# Editing a minibinder against a Solimonas HPF/RaiA protein

The target is an HPF/RaiA family ribosome-associated protein from Solimonas.

Target sequence: MLQPLQMTFRNLEPSPALETRIRKFAERIDRFYGAIVGCRVVVDRQNGGASPQGLYRASVDLRLPGASIASTRSRGGQHAHEDPYVAVRNAFDAITRLLESHARRQRRPASRRIAAA

Starting binder sequence: SQEERDLARAAEVARDHLGFKRPRVEMIGDNEVKVTNLDDLTQKYVVILDHEGDPDTINAIIIPYEPQ

Predicted structure:
Amino acid sequence: MLQPLQMTFRNLEPSPALETRIRKFAERIDRFYGAIVGCRVVVDRQNGGASPQGLYRASVDLRLPGASIASTRSRGGQHAHEDPYVAVRNAFDAITRLLESHARRQRRPASRRIAAA
Amino acid sequence: SQEERDLARAAEVARDHLGFKRPRVEMIGDNEVKVTNLDDLTQKYVVILDHEGDPDTINAIIIPYEPQ
């Protein structure tokens, strides 16, 4: 990536293991897609009602040349995860799907032309 | 309705990601929303929403709007 990966942790103490997991996800995406300008990850702990551990959401923003890709919390959403590692994985899975979709929009893959039925 | 949800989600993306204080949103495709900054009409984007995955997360591709 052209800019360093940015991580923000809100209402939780970051752990080296969680930071390592986020960095590995970002590195994998960067190697595969090659044109990422920047990546920002926010891990947010919120009140989970009766849950003493709380609930976690992760947001990932990618900045590309001429585009941005975002996986962000819905204000109307009612679901967060008790495990911050799962929240991070889910956010990066969504970003990977969006990045693949964006790459297809910029190129006409040969398989798409052949399989246009 | 899904259209109302897509419009609301695109407005939320415009405020949170693009920093628009007053976004205008309009559907221009099945999952594509044109977003205009009412405080600077030269700033127009298409927000492409992904309906797969976690319904509690807004997943979007944001690209500049290209006039036809």

All structures here are computer models, and every effect on binding is predicted from them rather than measured.

## Round 1: T57R

Q: What does T57R, on the binder's fourth strand, do to the starting design?

A: It ranks far better and is carried forward. Thr57 only grazed the target. Arg57 hydrogen-bonds to the target's Ser71 and to the backbones of Ala58 and Ser71, and rests against Thr72 and Ala91. That reach probably outweighs the costs: a like charge nearby in the target's Arg73, a lost salt bridge from binder Glu52 to target Arg97, and a lost hydrogen bond from binder Asp56 to target His79.

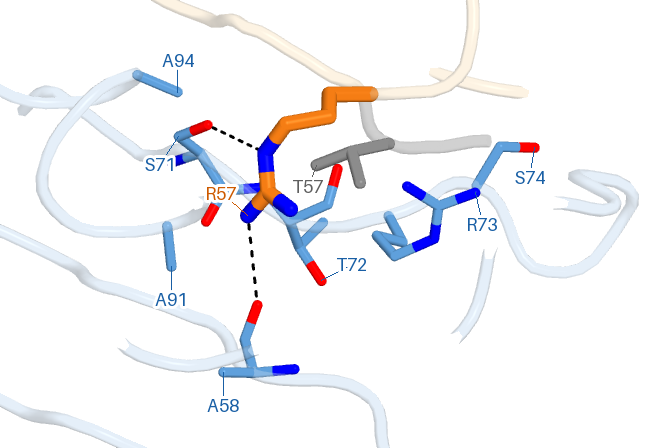
T57R near target Ala58, Ser71, Thr72, Arg73 and Ala91, with the old side chain gray, the new one orange and target residues blue. Here and below, any dashes link polar atoms that lie close in one sampled model; the description keeps to bonds found in a majority of the models.

## Round 2: G53D/R57I

Q: How does G53D/R57I, which edits a loop and the same strand position, fare?

A: It ranks far worse, and no reliable binding pose emerges. Isoleucine cannot make the side-chain hydrogen bonds of Arg57. Gly53 had no lasting target contact, but aspartate could restrict the loop's shape. Either edit may be responsible.

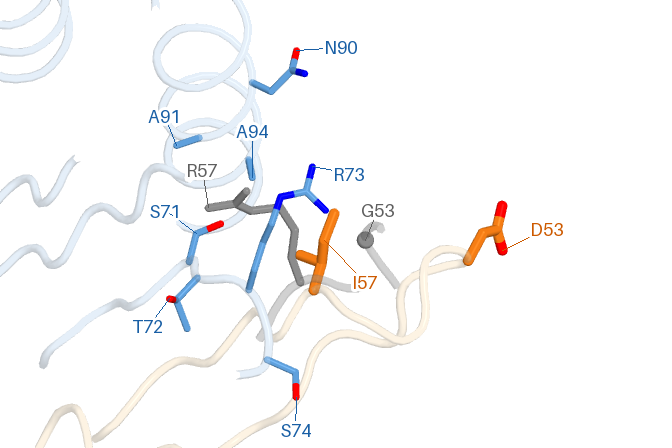
G53D/R57I, with target Ser71, Thr72, Arg73 and Ala91.

## Round 3: I61T/I62G

Q: What happens when I61T/I62G shrinks two neighbors on the fourth strand?

A: Predicted affinity falls steeply, again without a dependable pose. Binder Ile61 lay against the target's Ile69 and His102, while Ile62 touched Ser68 and paired with its backbone. Threonine offers less hydrophobic surface and glycine tends to destabilize strands, so both edits are plausible causes.

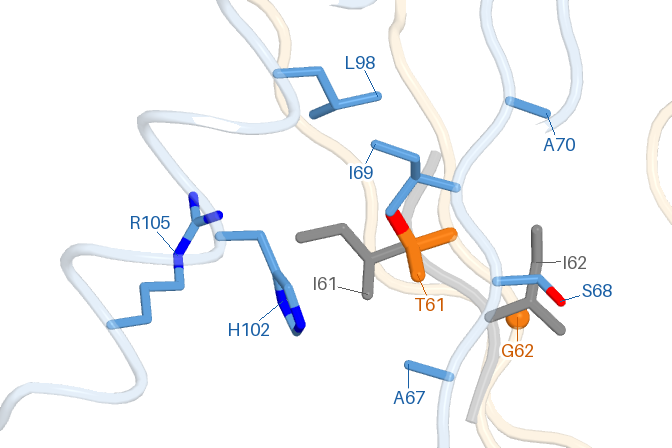
I61T/I62G laid onto the earlier design's pose, near target Ser68, Ile69 and His102.

## Round 4: N59Y

Q: How does the fourth strand respond to the aromatic ring of N59Y?

A: The design ranks far worse. Binder Asn59 hydrogen-bonded to the target's Ser71 and touched Leu98. Tyr59 gives up that bond and presses against Ser71, Ala94, Ile95 and Leu98. Meanwhile, the binder's first helix loses Glu12's packing and Asp16's salt bridge with target Arg75, plus His17's hydrogen bond to target Asp61. The bulky ring may prevent the rest of the binder from seating.

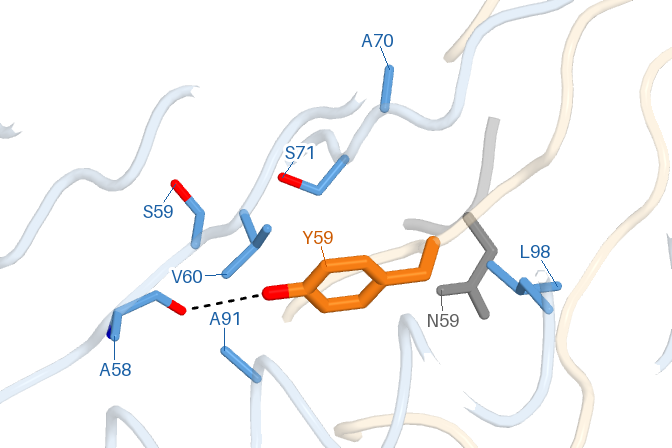
N59Y among target Ser71, Ala91 and Leu98.

## Round 5: A60F

Q: What about A60F, which puts a ring one position along?

A: Predicted affinity rises, making this the best design so far. Binder Phe60 keeps alanine's backbone hydrogen bond with the target's Ala70 and adds side-chain packing on it. Strand neighbors point in opposite directions, so this ring probably finds room that Tyr59 lacked. The gain comes despite binder Arg57 and Ile62 losing their packing on target Thr72 and Ser68, respectively.

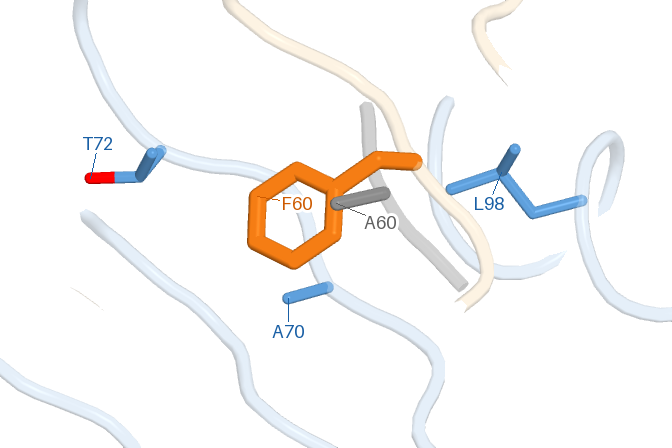
A60F with target Ala70, Thr72 and Leu98.

## Round 6: I58F

Q: How does I58F, on the same face of the strand as Phe60, compare?

A: It ranks far worse, and the pose shifts. Binder Ile58 paired with the backbone of the target's Thr72 and touched Ser74, whereas Phe58 pairs with and leans on Arg73. Binder Glu12 gains salt bridges to target Arg73 and Arg75 but loses its earlier contacts with Arg75, as does Asp16. The larger side chain appears to upset the strand pairing.

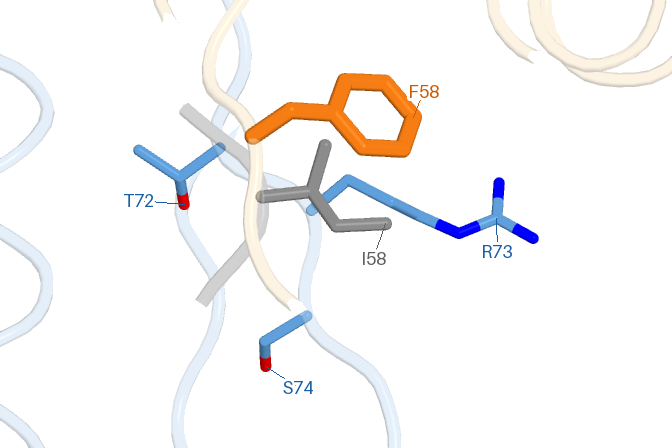
I58F beside target Thr72, Arg73 and Ser74.

## Round 7: E66D

Q: Does E66D, which shortens an acid near the binder's end, matter?

A: The ranking holds about level, so the edit is set aside. Binder Glu66 only brushed the target's Ser111 to Ile114, and Asp66 makes no persistent contact. There was probably little to lose.

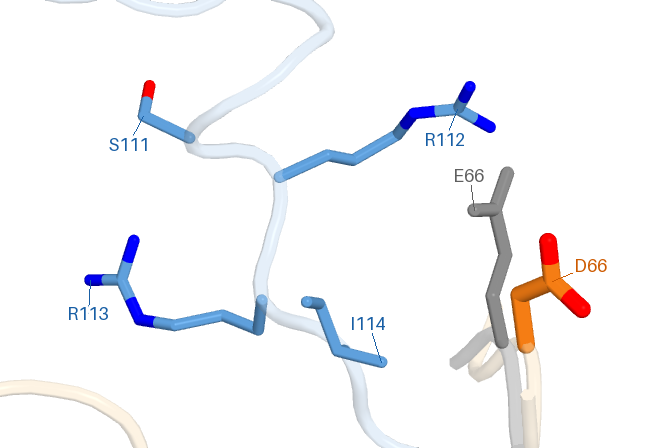
E66D with target Ser111, Arg112, Arg113 and Ile114.

## Round 8: E66Q

Q: And if E66Q keeps the length but removes the charge?

A: Predicted affinity is again essentially unchanged, and Glu66 stays. Gln66 has no stable contact either, suggesting that the target's Arg112 and Arg113 offer this position little electrostatic help.

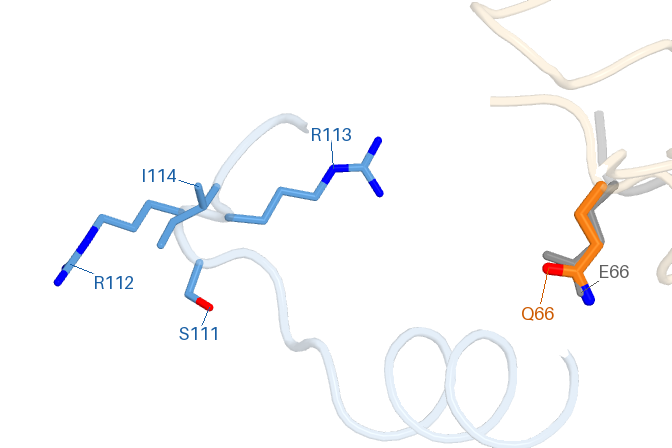
E66Q with target Ser111, Arg112, Arg113 and Ile114.

## Round 9: H17K

Q: What does H17K do on the binder's first helix?

A: It ranks about the same and is not kept. In the best design so far, His17 only skims the target's Asp61 and Ala70, while Lys17 forms a salt bridge with Asp61. The cost of desolvating the charges and ordering a flexible lysine may cancel the benefit.

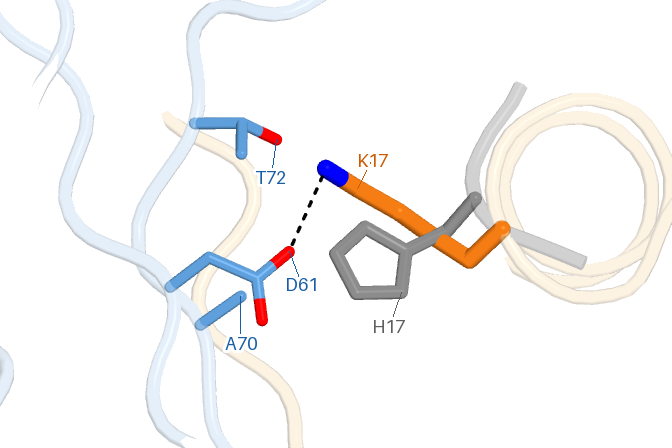
H17K near target Asp61, Ala70 and Thr72.

## Round 10: I63V

Q: What follows when I63V trims the end of the fourth strand?

A: Predicted affinity hardly moves, and Ile63 remains. Both side chains rest on the target's Ala67, and both are branched residues suited to strands, so the extra carbon seems dispensable.

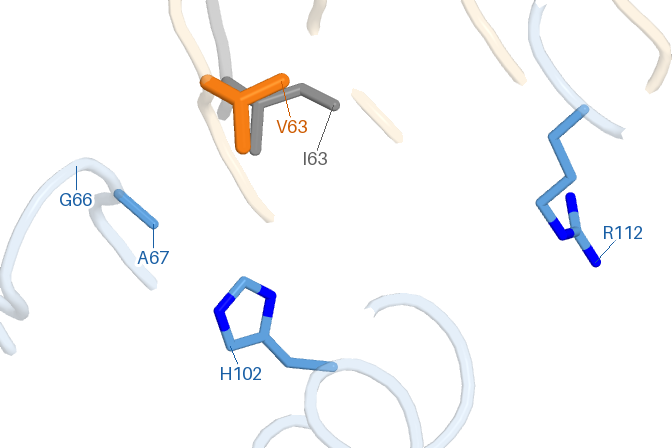
I63V near target Gly66, Ala67 and His102.

## Round 11: F60D

Q: How does F60D, exchanging the ring for an acid, fare?

A: It ranks far worse, with no convincing pose. Binder Phe60 both paired with and covered the target's Ala70. Since small alanine also supported a pose, losing the ring is unlikely to be the whole explanation. Aspartate probably hurts by placing a charge against a nonpolar spot and by favoring strands poorly.

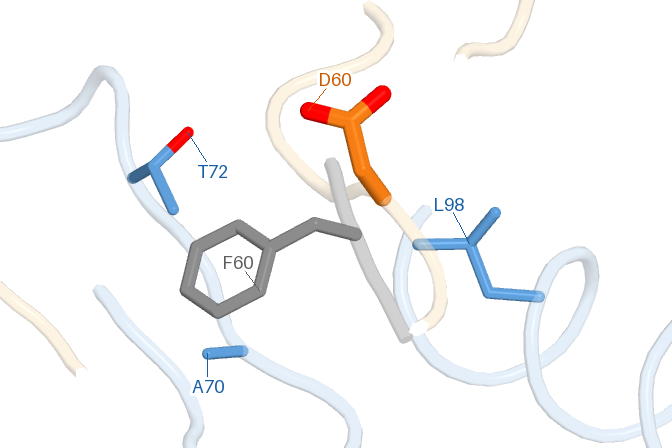
F60D with target Ala70, Thr72 and Leu98.

## Round 12: T42S/R57T

Q: What comes of T42S/R57T, which alters a loop and restores the starting residue at 57?

A: It ranks better, and both edits are carried forward. Neither threonine nor serine at 42 has lasting target contact. Thr57 surrenders arginine's hydrogen bonds and only grazes the target, while binder Asn59 stops touching target Leu98. However, binder Glu52 gains a salt bridge and a backbone hydrogen bond to target Arg97, and binder Asp56 bonds to the backbone of target Gln78.

Better seating of that loop may explain the gain, though neither edit can be credited alone. With Phe60 and Ser42 present, the arginine that helped in round 1 is not required.

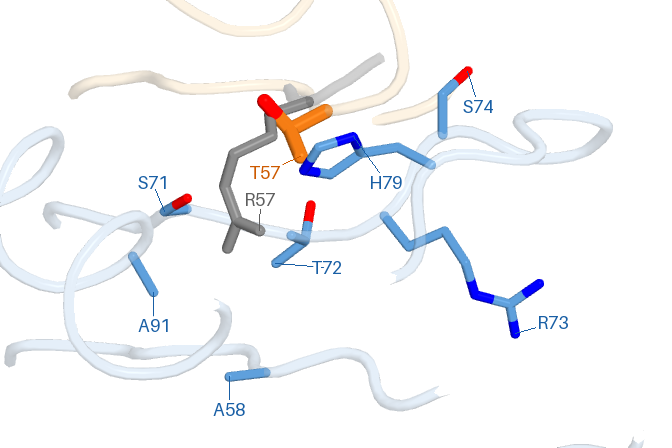
R57T near target Ala58, Ser71, Thr72, Arg73 and Ala91.

## Round 13: E52K

Q: What happens when E52K reverses the loop charge facing the target's Arg97?

A: The design ranks about level, and Glu52 is retained. Lys52 loses the salt bridge but still lies against Arg97 and keeps the backbone hydrogen bond. This charge pair seems to add little, perhaps because binder Asp50 also pairs with Arg97.

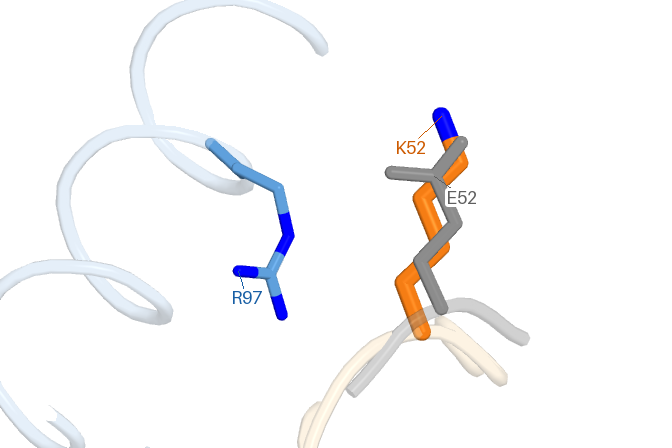
E52K beside target Arg97.

## Round 14: D56V

Q: How does D56V, a hydrophobic swap in the same loop, compare?

A: Predicted affinity falls. Val56 keeps the backbone pairing with the target's Ser74 and still touches Gln78 and His79, but loses aspartate's hydrogen bonds to their backbones and its contact with Gly77. A new hydrogen bond from binder Asp54 to target His81 does not compensate. This target loop seems to prefer a hydrogen-bond acceptor.

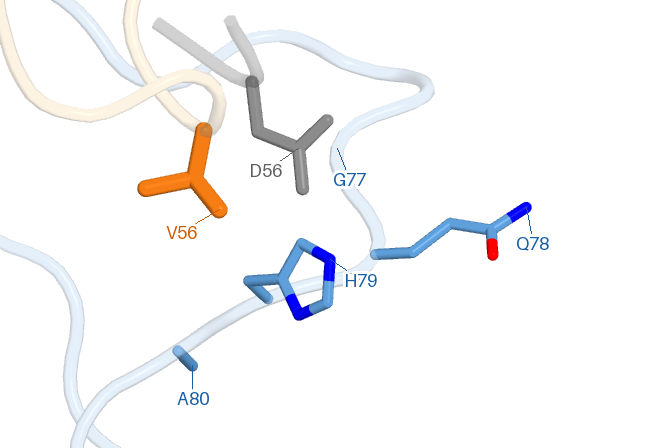
D56V near target Gly77, Gln78 and His79.

## Round 15: Y45R/E52K

Q: What does Y45R/E52K do, pairing the charge reversal with an edit on the third strand?

A: Predicted affinity stays roughly where it was, and neither edit is kept. Binder position 45 has no consistent target contact with either residue. Lys52 now only brushes the target's Arg97, and binder Ile63 leaves target Ala67, suggesting that both contacts are secondary.

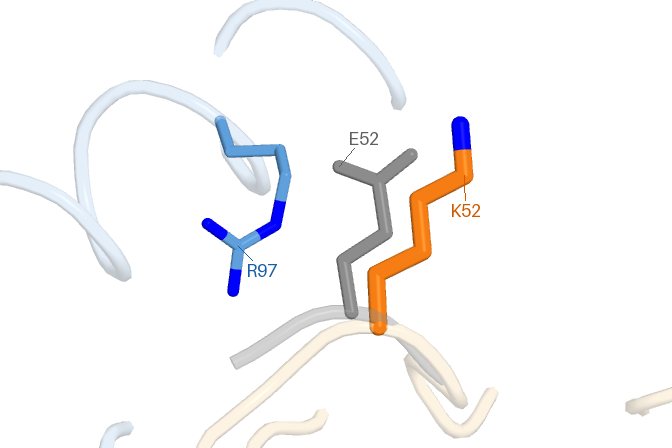
E52K beside target Arg97.

## Round 16: E12N/E32W

Q: How does E12N/E32W, replacing acids on the first helix and second strand, fare?

A: It ranks worse. Asn12 still touches the target's Arg75 but loses glutamate's hydrogen bond to its backbone. Trp32 lies against target Arg105 where Glu32 made a salt bridge, and binder Glu52 loses its backbone bond to target Arg97. Packing alone seems a poor substitute for these polar contacts, though the two edits cannot be separated.

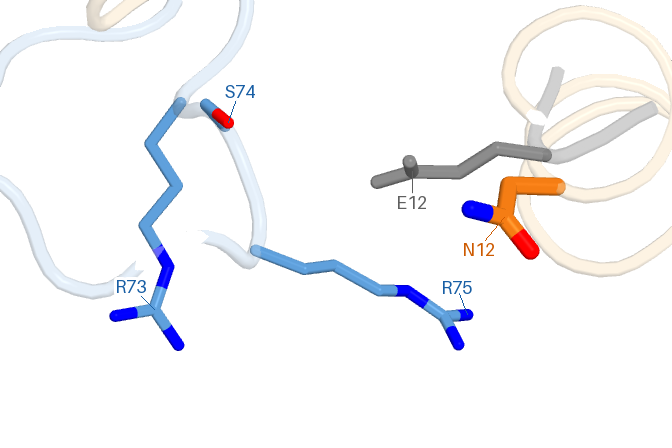
E12N near target Arg73, Ser74 and Arg75.

## The final design

The overall best comes from round 12. It differs from the start by T42S/A60F and ranks far better, with a confidently predicted interface.

Final binder sequence: SQEERDLARAAEVARDHLGFKRPRVEMIGDNEVKVTNLDDLSQKYVVILDHEGDPDTINFIIIPYEPQ

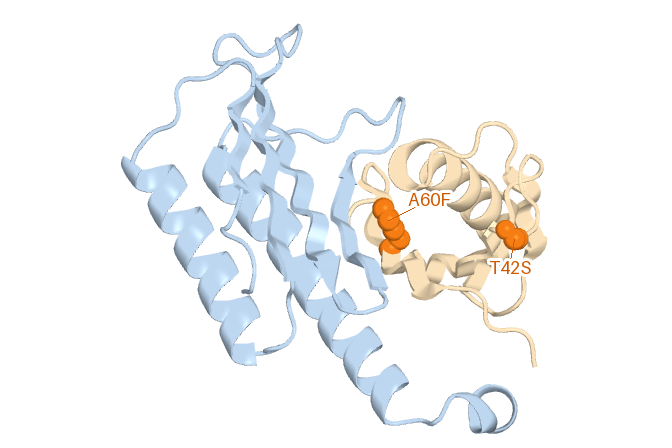
The whole final complex, with the target pale blue, the binder pale orange and side chains that differ from the start as orange spheres.

## What this target wants

The predictions favor a binder strand that pairs with the target's, joining binder Ile58, Phe60 and Ile62 to target Thr72, Ala70 and Ser68 through their backbones. Along it, they favor a branched hydrophobic residue at 58, a small polar one at 59 for target Ser71, and an aromatic ring at 60. Binder Ile61 supplies hydrophobic packing on target Ile69, Leu98 and His102.

Around that strand, the models favor acids. Binder Asp56 grips the target's backbone at Gln78 and His79, and is the only one whose replacement alone lowers predicted affinity. Binder Glu12 and Asp16 meet target Arg75, Glu32 meets Arg105, and Asp50 meets Arg97. Binder positions 17, 45, 52, 63 and 66 tolerate the substitutions tried, while the preference at 57 seems to depend on the rest of the design.

The predictions argue against bulky rings at 58 or 59, an acid at 60 and a hydrophobic residue at 56. They also disfavor shrinking 61 and 62 together, combining G53D with R57I, and replacing the acids at both 12 and 32.